The target is a NIPSNAP protein from Nocardia, with the sequence: MTTTVTVIDEIAVPRERVEEWSRRWRSDYLPGAGDRGMRVIRQCRGFTSADTVTLLIQWELPGIYEFYRMRAAAGADDGVSRFWQWTDSLAVARSRRVLEEVR

The starting design is a 79-residue minibinder, with the sequence: GLSEAEQRKVATKAIRSVFKKHGVGLSEKLEKAVLELTLKNYEGAMLATPIDDPEEQRLDLKKFSEFIAGEAVKAIKAQ

The site comprises helical target residues between Tyr65 and Gln85, together with the strand residues Arg94, Arg96 and Val98. Binder helix 2 and the following loop reach across both parts, while helix 3 lies along the target stretch from Tyr65 to Ala72. All structures and binding outcomes described here are computed predictions rather than measurements.

## Variant 1: Lys74Val

In the Lys74Val variant, the predicted interaction with the target is weaker than in the starting design. Lys74, on binder helix 3, hydrogen-bonds to target Tyr65. Valine, short and without a polar group, makes no lasting contact, which likely explains the loss. Lysine is retained.

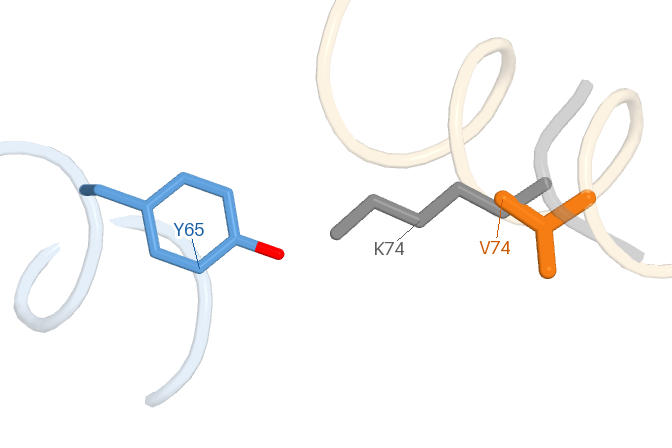
Lys74Val beside target Tyr65, with the old side chain in gray, the new one in orange and the target in blue. Here and below, any dashes link polar atoms that lie close in one sampled model; the discussion ignores those that don't recur across predictions.

## Variant 2: Thr49Gln

With Thr49Gln, the modelled association improves, and this variant becomes the running best. Both residues at this binder loop position hydrogen-bond to target Arg71 and rest against Arg71 and Arg96. Binder Pro50 gains contact with target Arg94, although the backbone hydrogen bonds from positions 45 and 49 to Arg71 disappear, along with the packing of Ala45. The longer polar side chain may let the loop settle better against the strand.

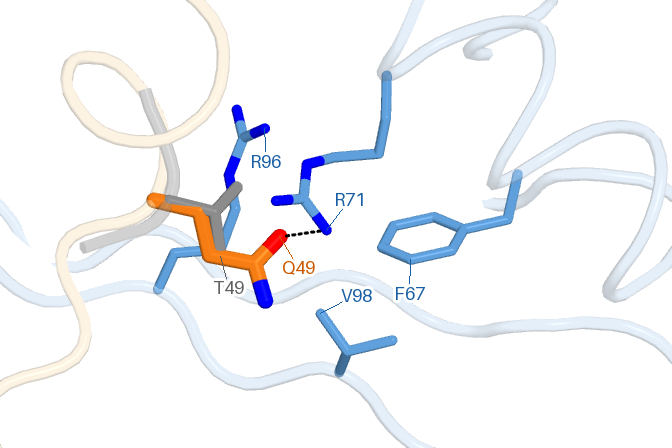
Thr49Gln among target Phe67, Arg71, Arg96 and Val98.

## Variant 3: Ala45Met

Ala45Met is predicted to impair binding severely. In the running best, Ala45 on binder helix 2 only grazes target Arg71 and Gly75, yet with methionine the binder cannot be placed reliably. There is probably little room for more than a methyl group, and alanine stays.

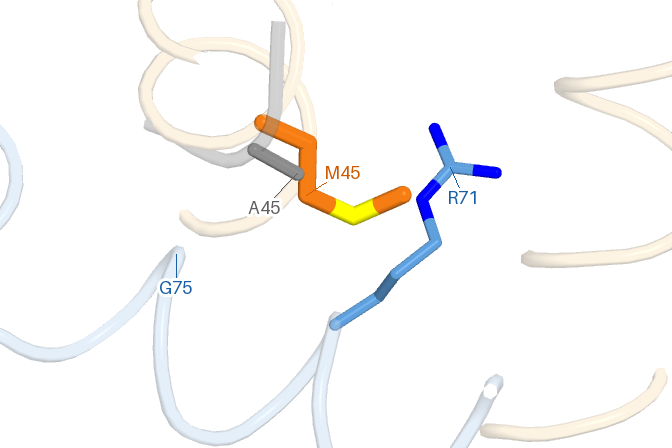
Ala45Met beside target Arg71 and Gly75.

## Variant 4: Ala48Leu

Under Ala48Leu, computed binding is far worse, and the mutation is dropped. Ala48, at the end of binder helix 2, sits against target Trp84 and forms a backbone hydrogen bond with Arg94. Leucine keeps both and reaches Arg96, but binder Asp60 and Phe64 lose their contacts with target Tyr68. The extra bulk may shift the binder at the expense of helix 3.

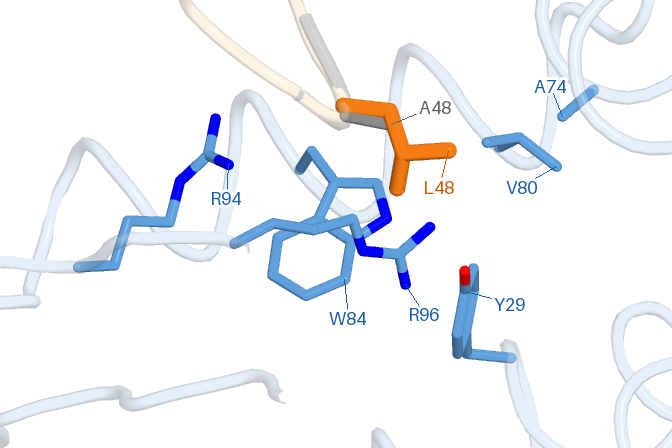
Ala48Leu with surrounding target residues, including Trp84, Arg94 and Arg96.

## Variant 5: Glu71Met

The Glu71Met variant is expected to associate less readily than the running best. Glu71, on binder helix 3, hydrogen-bonds to target Tyr65, whereas methionine finds no stable partner. The bond from binder Lys74 to the same tyrosine also vanishes, suggesting that the glutamate helps position the lysine one turn away. Glutamate is kept.

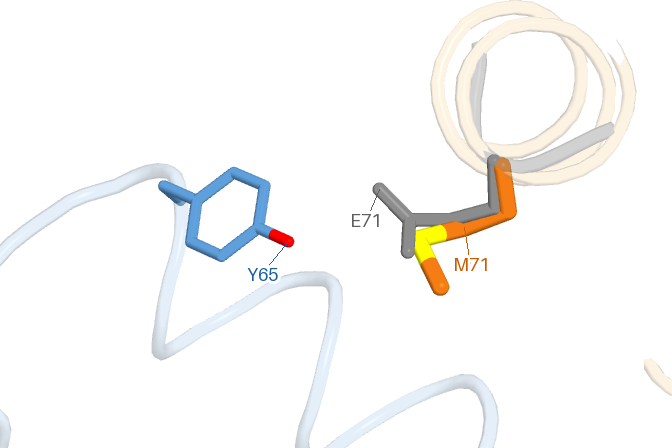
Glu71Met beside target Tyr65.

## Variant 6: Thr12Ile

In the Thr12Ile variant, the modelled interaction is essentially preserved. Position 12 lies on binder helix 1, where neither side chain engages the target, so the change in polarity presumably matters little. The running best is unchanged.

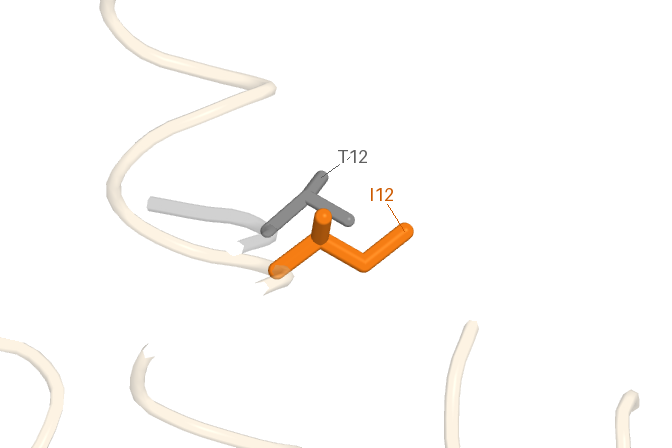
Thr12Ile, with no target residue near enough to be shown.

## Variant 7: Phe64Gly

With Phe64Gly, the predicted association deteriorates sharply, so phenylalanine remains. Its ring projects from binder helix 3 onto target Tyr68, Arg71 and Ala72, while glycine only brushes Tyr68. Binder Asp60 also loses its hydrogen bond to Tyr68. On helix 2, Asn41 exchanges target Ala76 for Ala72 and Ala45 meets Arg71, but these adjustments apparently cannot replace a large nonpolar surface. Glycine may also destabilize the helix.

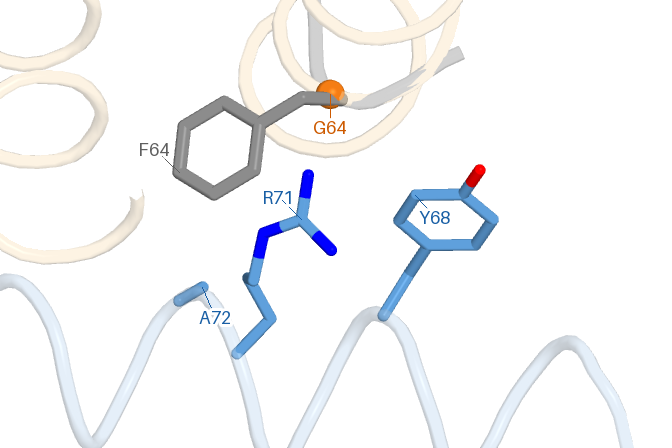
Phe64Gly facing target Tyr68, Arg71 and Ala72.

## Variant 8: Lys40Arg

Lys40Arg makes no appreciable difference to predicted binding and is not adopted. Lys40, on binder helix 2, has only marginal contact with target Gly75, and arginine has none that persists. The exchange conserves positive charge at the rim of the interface.

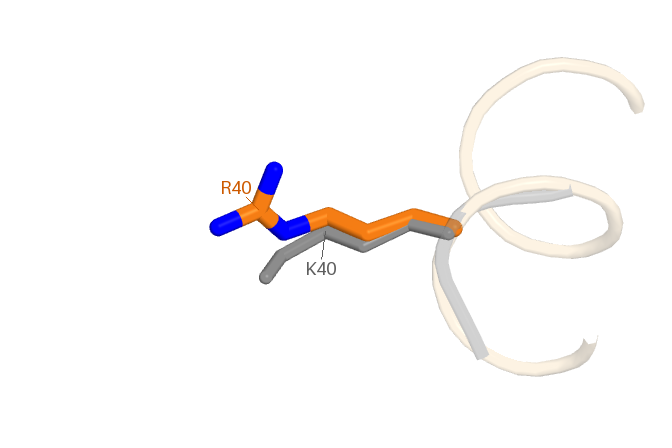
Lys40Arg, with no target residue within drawing range.

## Variant 9: Ala45Trp

Under Ala45Trp, modelled binding is much worse, and alanine again stays. Where the binder's methyl group lay just within reach of target Arg71 and Gly75, the bulky indole yields no dependable bound arrangement. Together with methionine, this points to a size limit that applies to flexible and rigid side chains alike.

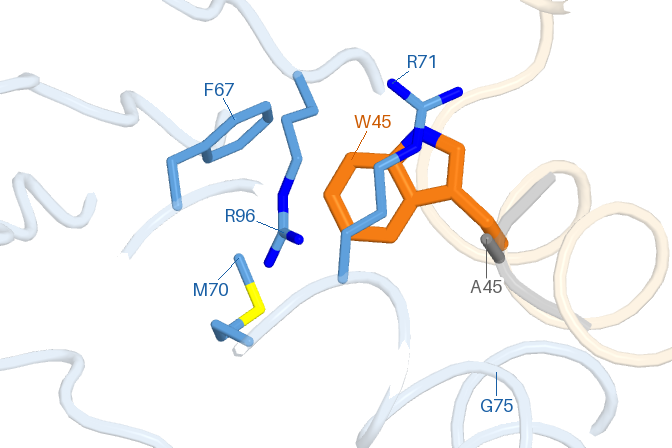
Ala45Trp among target Phe67, Met70, Arg71, Gly75 and Arg96.

## Variant 10: Gln49Tyr

The Gln49Tyr variant is predicted to associate about as readily as the running best, which keeps glutamine. Tyrosine in the binder loop gives up the hydrogen bond to target Arg71, but still lies against Arg71 and Arg96 and extends to target Phe67 and Val98. Broader packing plausibly offsets the lost bond.

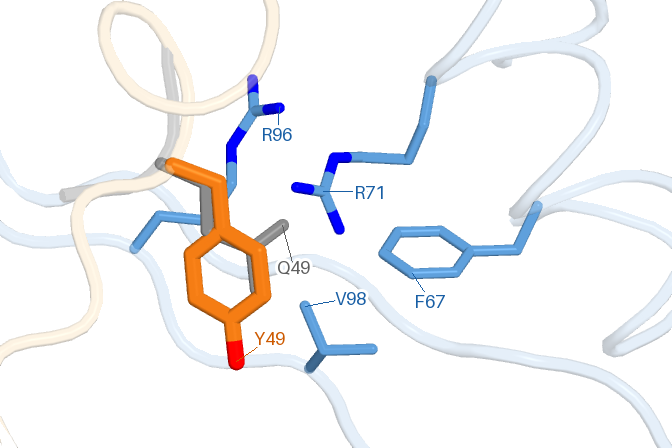
Gln49Tyr among target Phe67, Arg71, Arg96 and Val98.

## Variant 11: Leu47Glu

In the Leu47Glu variant, the computed interaction is maintained, and the running best stands. Like leucine, glutamate at this position on binder helix 2 contacts target Ser81 and Gln85 and keeps the backbone hydrogen bond to Arg94. These polar neighbours may explain why a charge is tolerated.

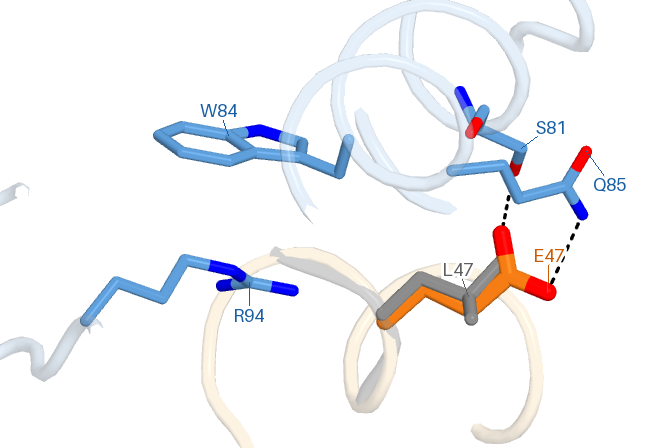
Leu47Glu beside target Ser81, Trp84, Gln85 and Arg94.

## Variant 12: Gln49Phe

With Gln49Phe, the modelled association deteriorates, and glutamine is retained. Phenylalanine loses both the hydrogen bond and the packing with target Arg71, lying instead against Trp84 and Arg96. Binder Leu47 parts from target Gln85, and Pro50 from Arg94. Since tyrosine is tolerated and differs only by a hydroxyl, a polar tip may help orient a long side chain near the two arginines.

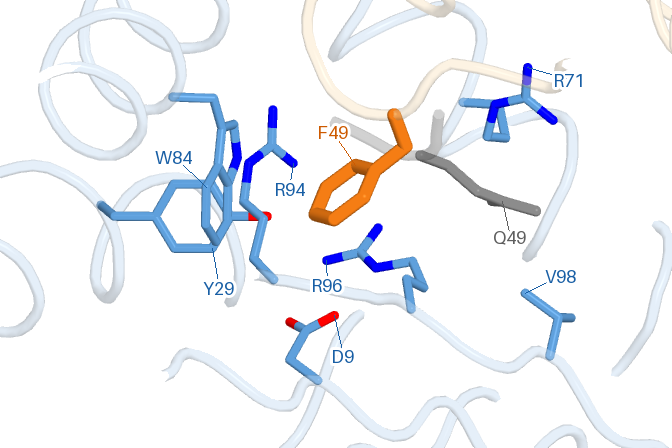
Gln49Phe with nearby target residues, including Arg71, Trp84, Arg94 and Arg96.

## Variant 13: Leu47Ala

Leu47Ala is expected to leave binding about the same and is not carried forward. Alanine no longer reaches target Gln85, but retains the contact with Ser81 and the backbone hydrogen bond to Arg94. The outer atoms of the binder's leucine therefore seem to contribute little.

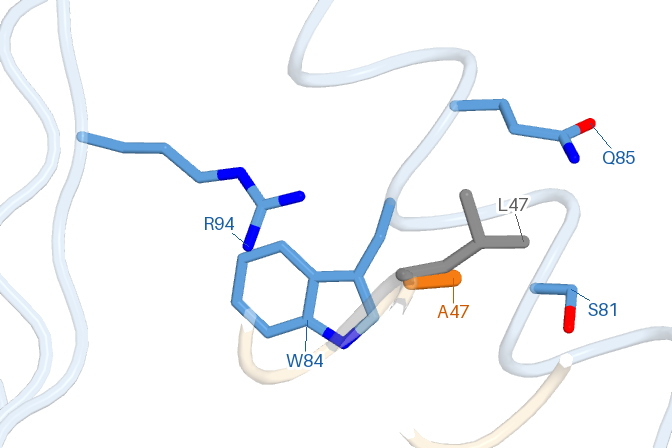
Leu47Ala near target Ser81, Trp84, Gln85 and Arg94.

## Variant 14: Leu47Ile

Under Leu47Ile, predicted binding is better, and the mutation joins Thr49Gln in the running best. Isoleucine makes the same contacts as leucine with target Ser81, Gln85 and Arg94, while binder Asn41 loses touch with target Gly75. These contacts do not explain the gain, although branching nearer the backbone might improve the local fit.

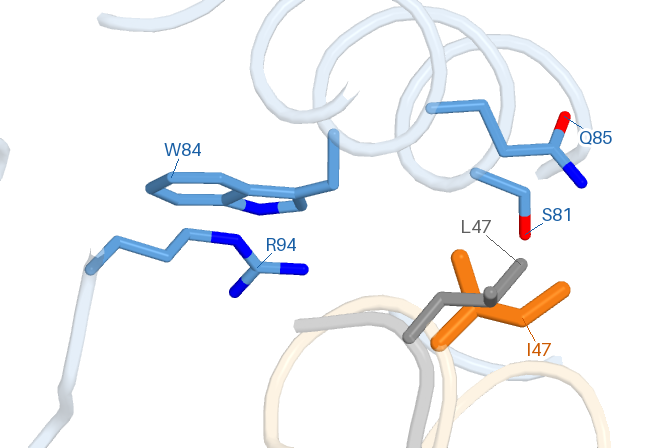
Leu47Ile beside target Ser81, Trp84, Gln85 and Arg94.

## Variant 15: Asp60Leu

The Asp60Leu variant is predicted to associate far less readily than the running best and is set aside. Asp60, on binder helix 3, forms a hydrogen bond with target Tyr68 and a salt bridge with Arg71. Leucine has a similar shape but can supply neither, and the binder's placement becomes uncertain. The carboxylate appears to be an anchor.

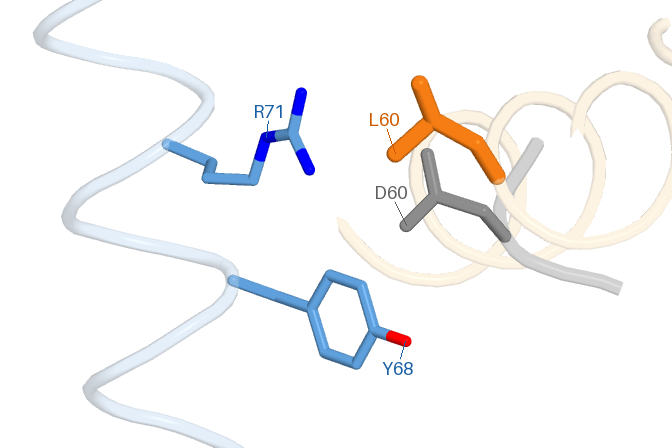
Asp60Leu facing target Tyr68 and Arg71.

## Variant 16: Asp60Glu

In the Asp60Glu variant, the computed interaction is weakened, so aspartate stays. The binder's glutamate preserves the salt bridge and leans against target Arg71, but loses the hydrogen bond to Tyr68. The milder penalty relative to leucine suggests that charge does part of the work, while aspartate's shorter reach suits both partners at once.

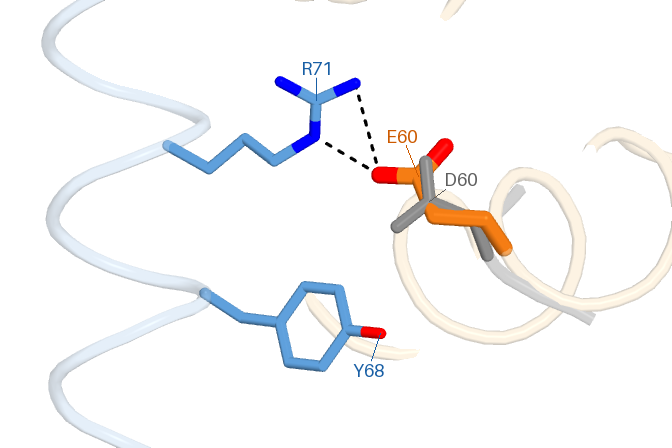
Asp60Glu facing target Tyr68 and Arg71.

## Variant 17: Gly44Ser

With Gly44Ser, the predicted association declines, and glycine is kept. Gly44, on binder helix 2, skims target Gly75 and Ser81, whereas serine sits directly against Gly75. Where helices approach so closely, the added contact may amount to crowding.

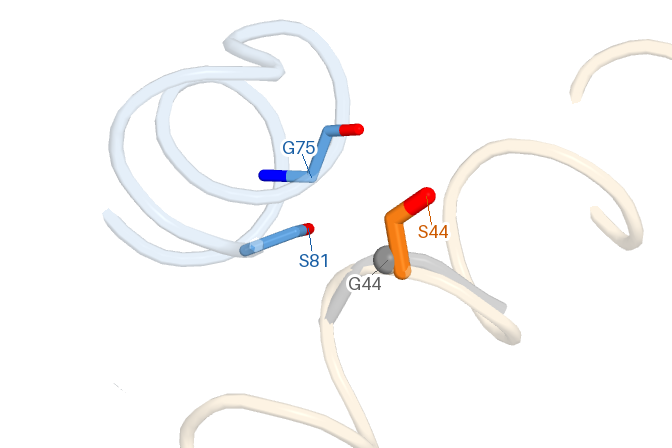
Gly44Ser beside target Gly75 and Ser81.

## Variant 18: Tyr42Glu

Tyr42Glu is predicted to impair binding greatly and is not adopted. Tyr42, on binder helix 2, has only glancing contact with target Arg71, yet glutamate leaves the binder without a well-defined position. So slight a contact does not account for the result. The ring may instead support the binder's own fold.

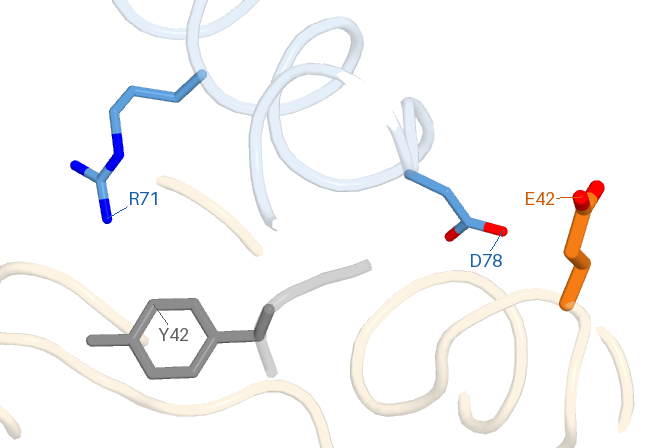
Tyr42Glu, laid onto the earlier design's pose, with target Arg71 and Asp78.

## The final design

The best design overall carries Thr49Gln + Leu47Ile, with the sequence: GLSEAEQRKVATKAIRSVFKKHGVGLSEKLEKAVLELTLKNYEGAMIAQPIDDPEEQRLDLKKFSEFIAGEAVKAIKAQ

Its predicted binding is far better than that of the starting design, and its interface is modelled with confidence. In this complex, binder Ala45 and Gln49 both rest against target Arg71, but the glutamine's hydrogen bond is absent, so its benefit may not depend on that bond.

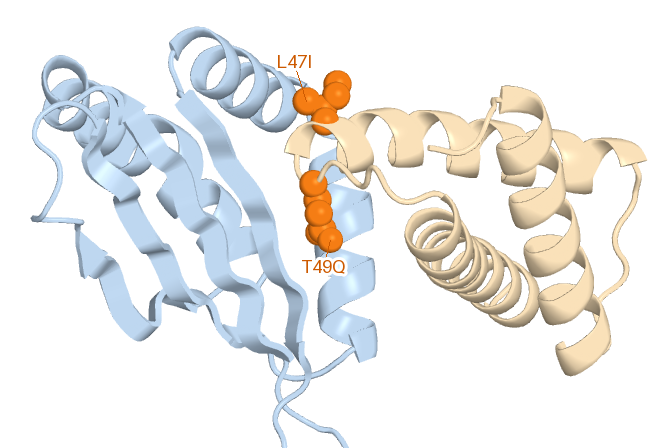
The final complex, with the target in pale blue, the binder in pale orange and the side chains of Thr49Gln + Leu47Ile as orange spheres.

## What the target asks of a binder

On binder helix 3, the predictions favor aspartate at 60, pairing with target Tyr68 and Arg71, and a large nonpolar ring at 64. They also favor the hydrogen-bonding Glu71 and Lys74 opposite target Tyr65. Binder Lys63 and Phe67 add packing on this face, as does Asn41 on helix 2, though none of these is varied.

On helix 2, the predictions favor small residues: glycine at 44 and alanine at 45 and 48, with the backbone at 47 and 48 bonding to target Arg94. Position 47 tolerates a small or acidic side chain but does best with isoleucine. Loop position 49 prefers a long side chain with a polar end, glutamine or tyrosine, against target Arg71 and Arg96.

The predictions disfavor added bulk at binder positions 44, 45 and 48, phenylalanine at 49, a longer acid at 60, nonpolar replacements at 60, 71 and 74, and removal of the ring at 64. They also disfavor exchanging Tyr42 for glutamate, a reminder that a residue with little target contact is not necessarily free to change.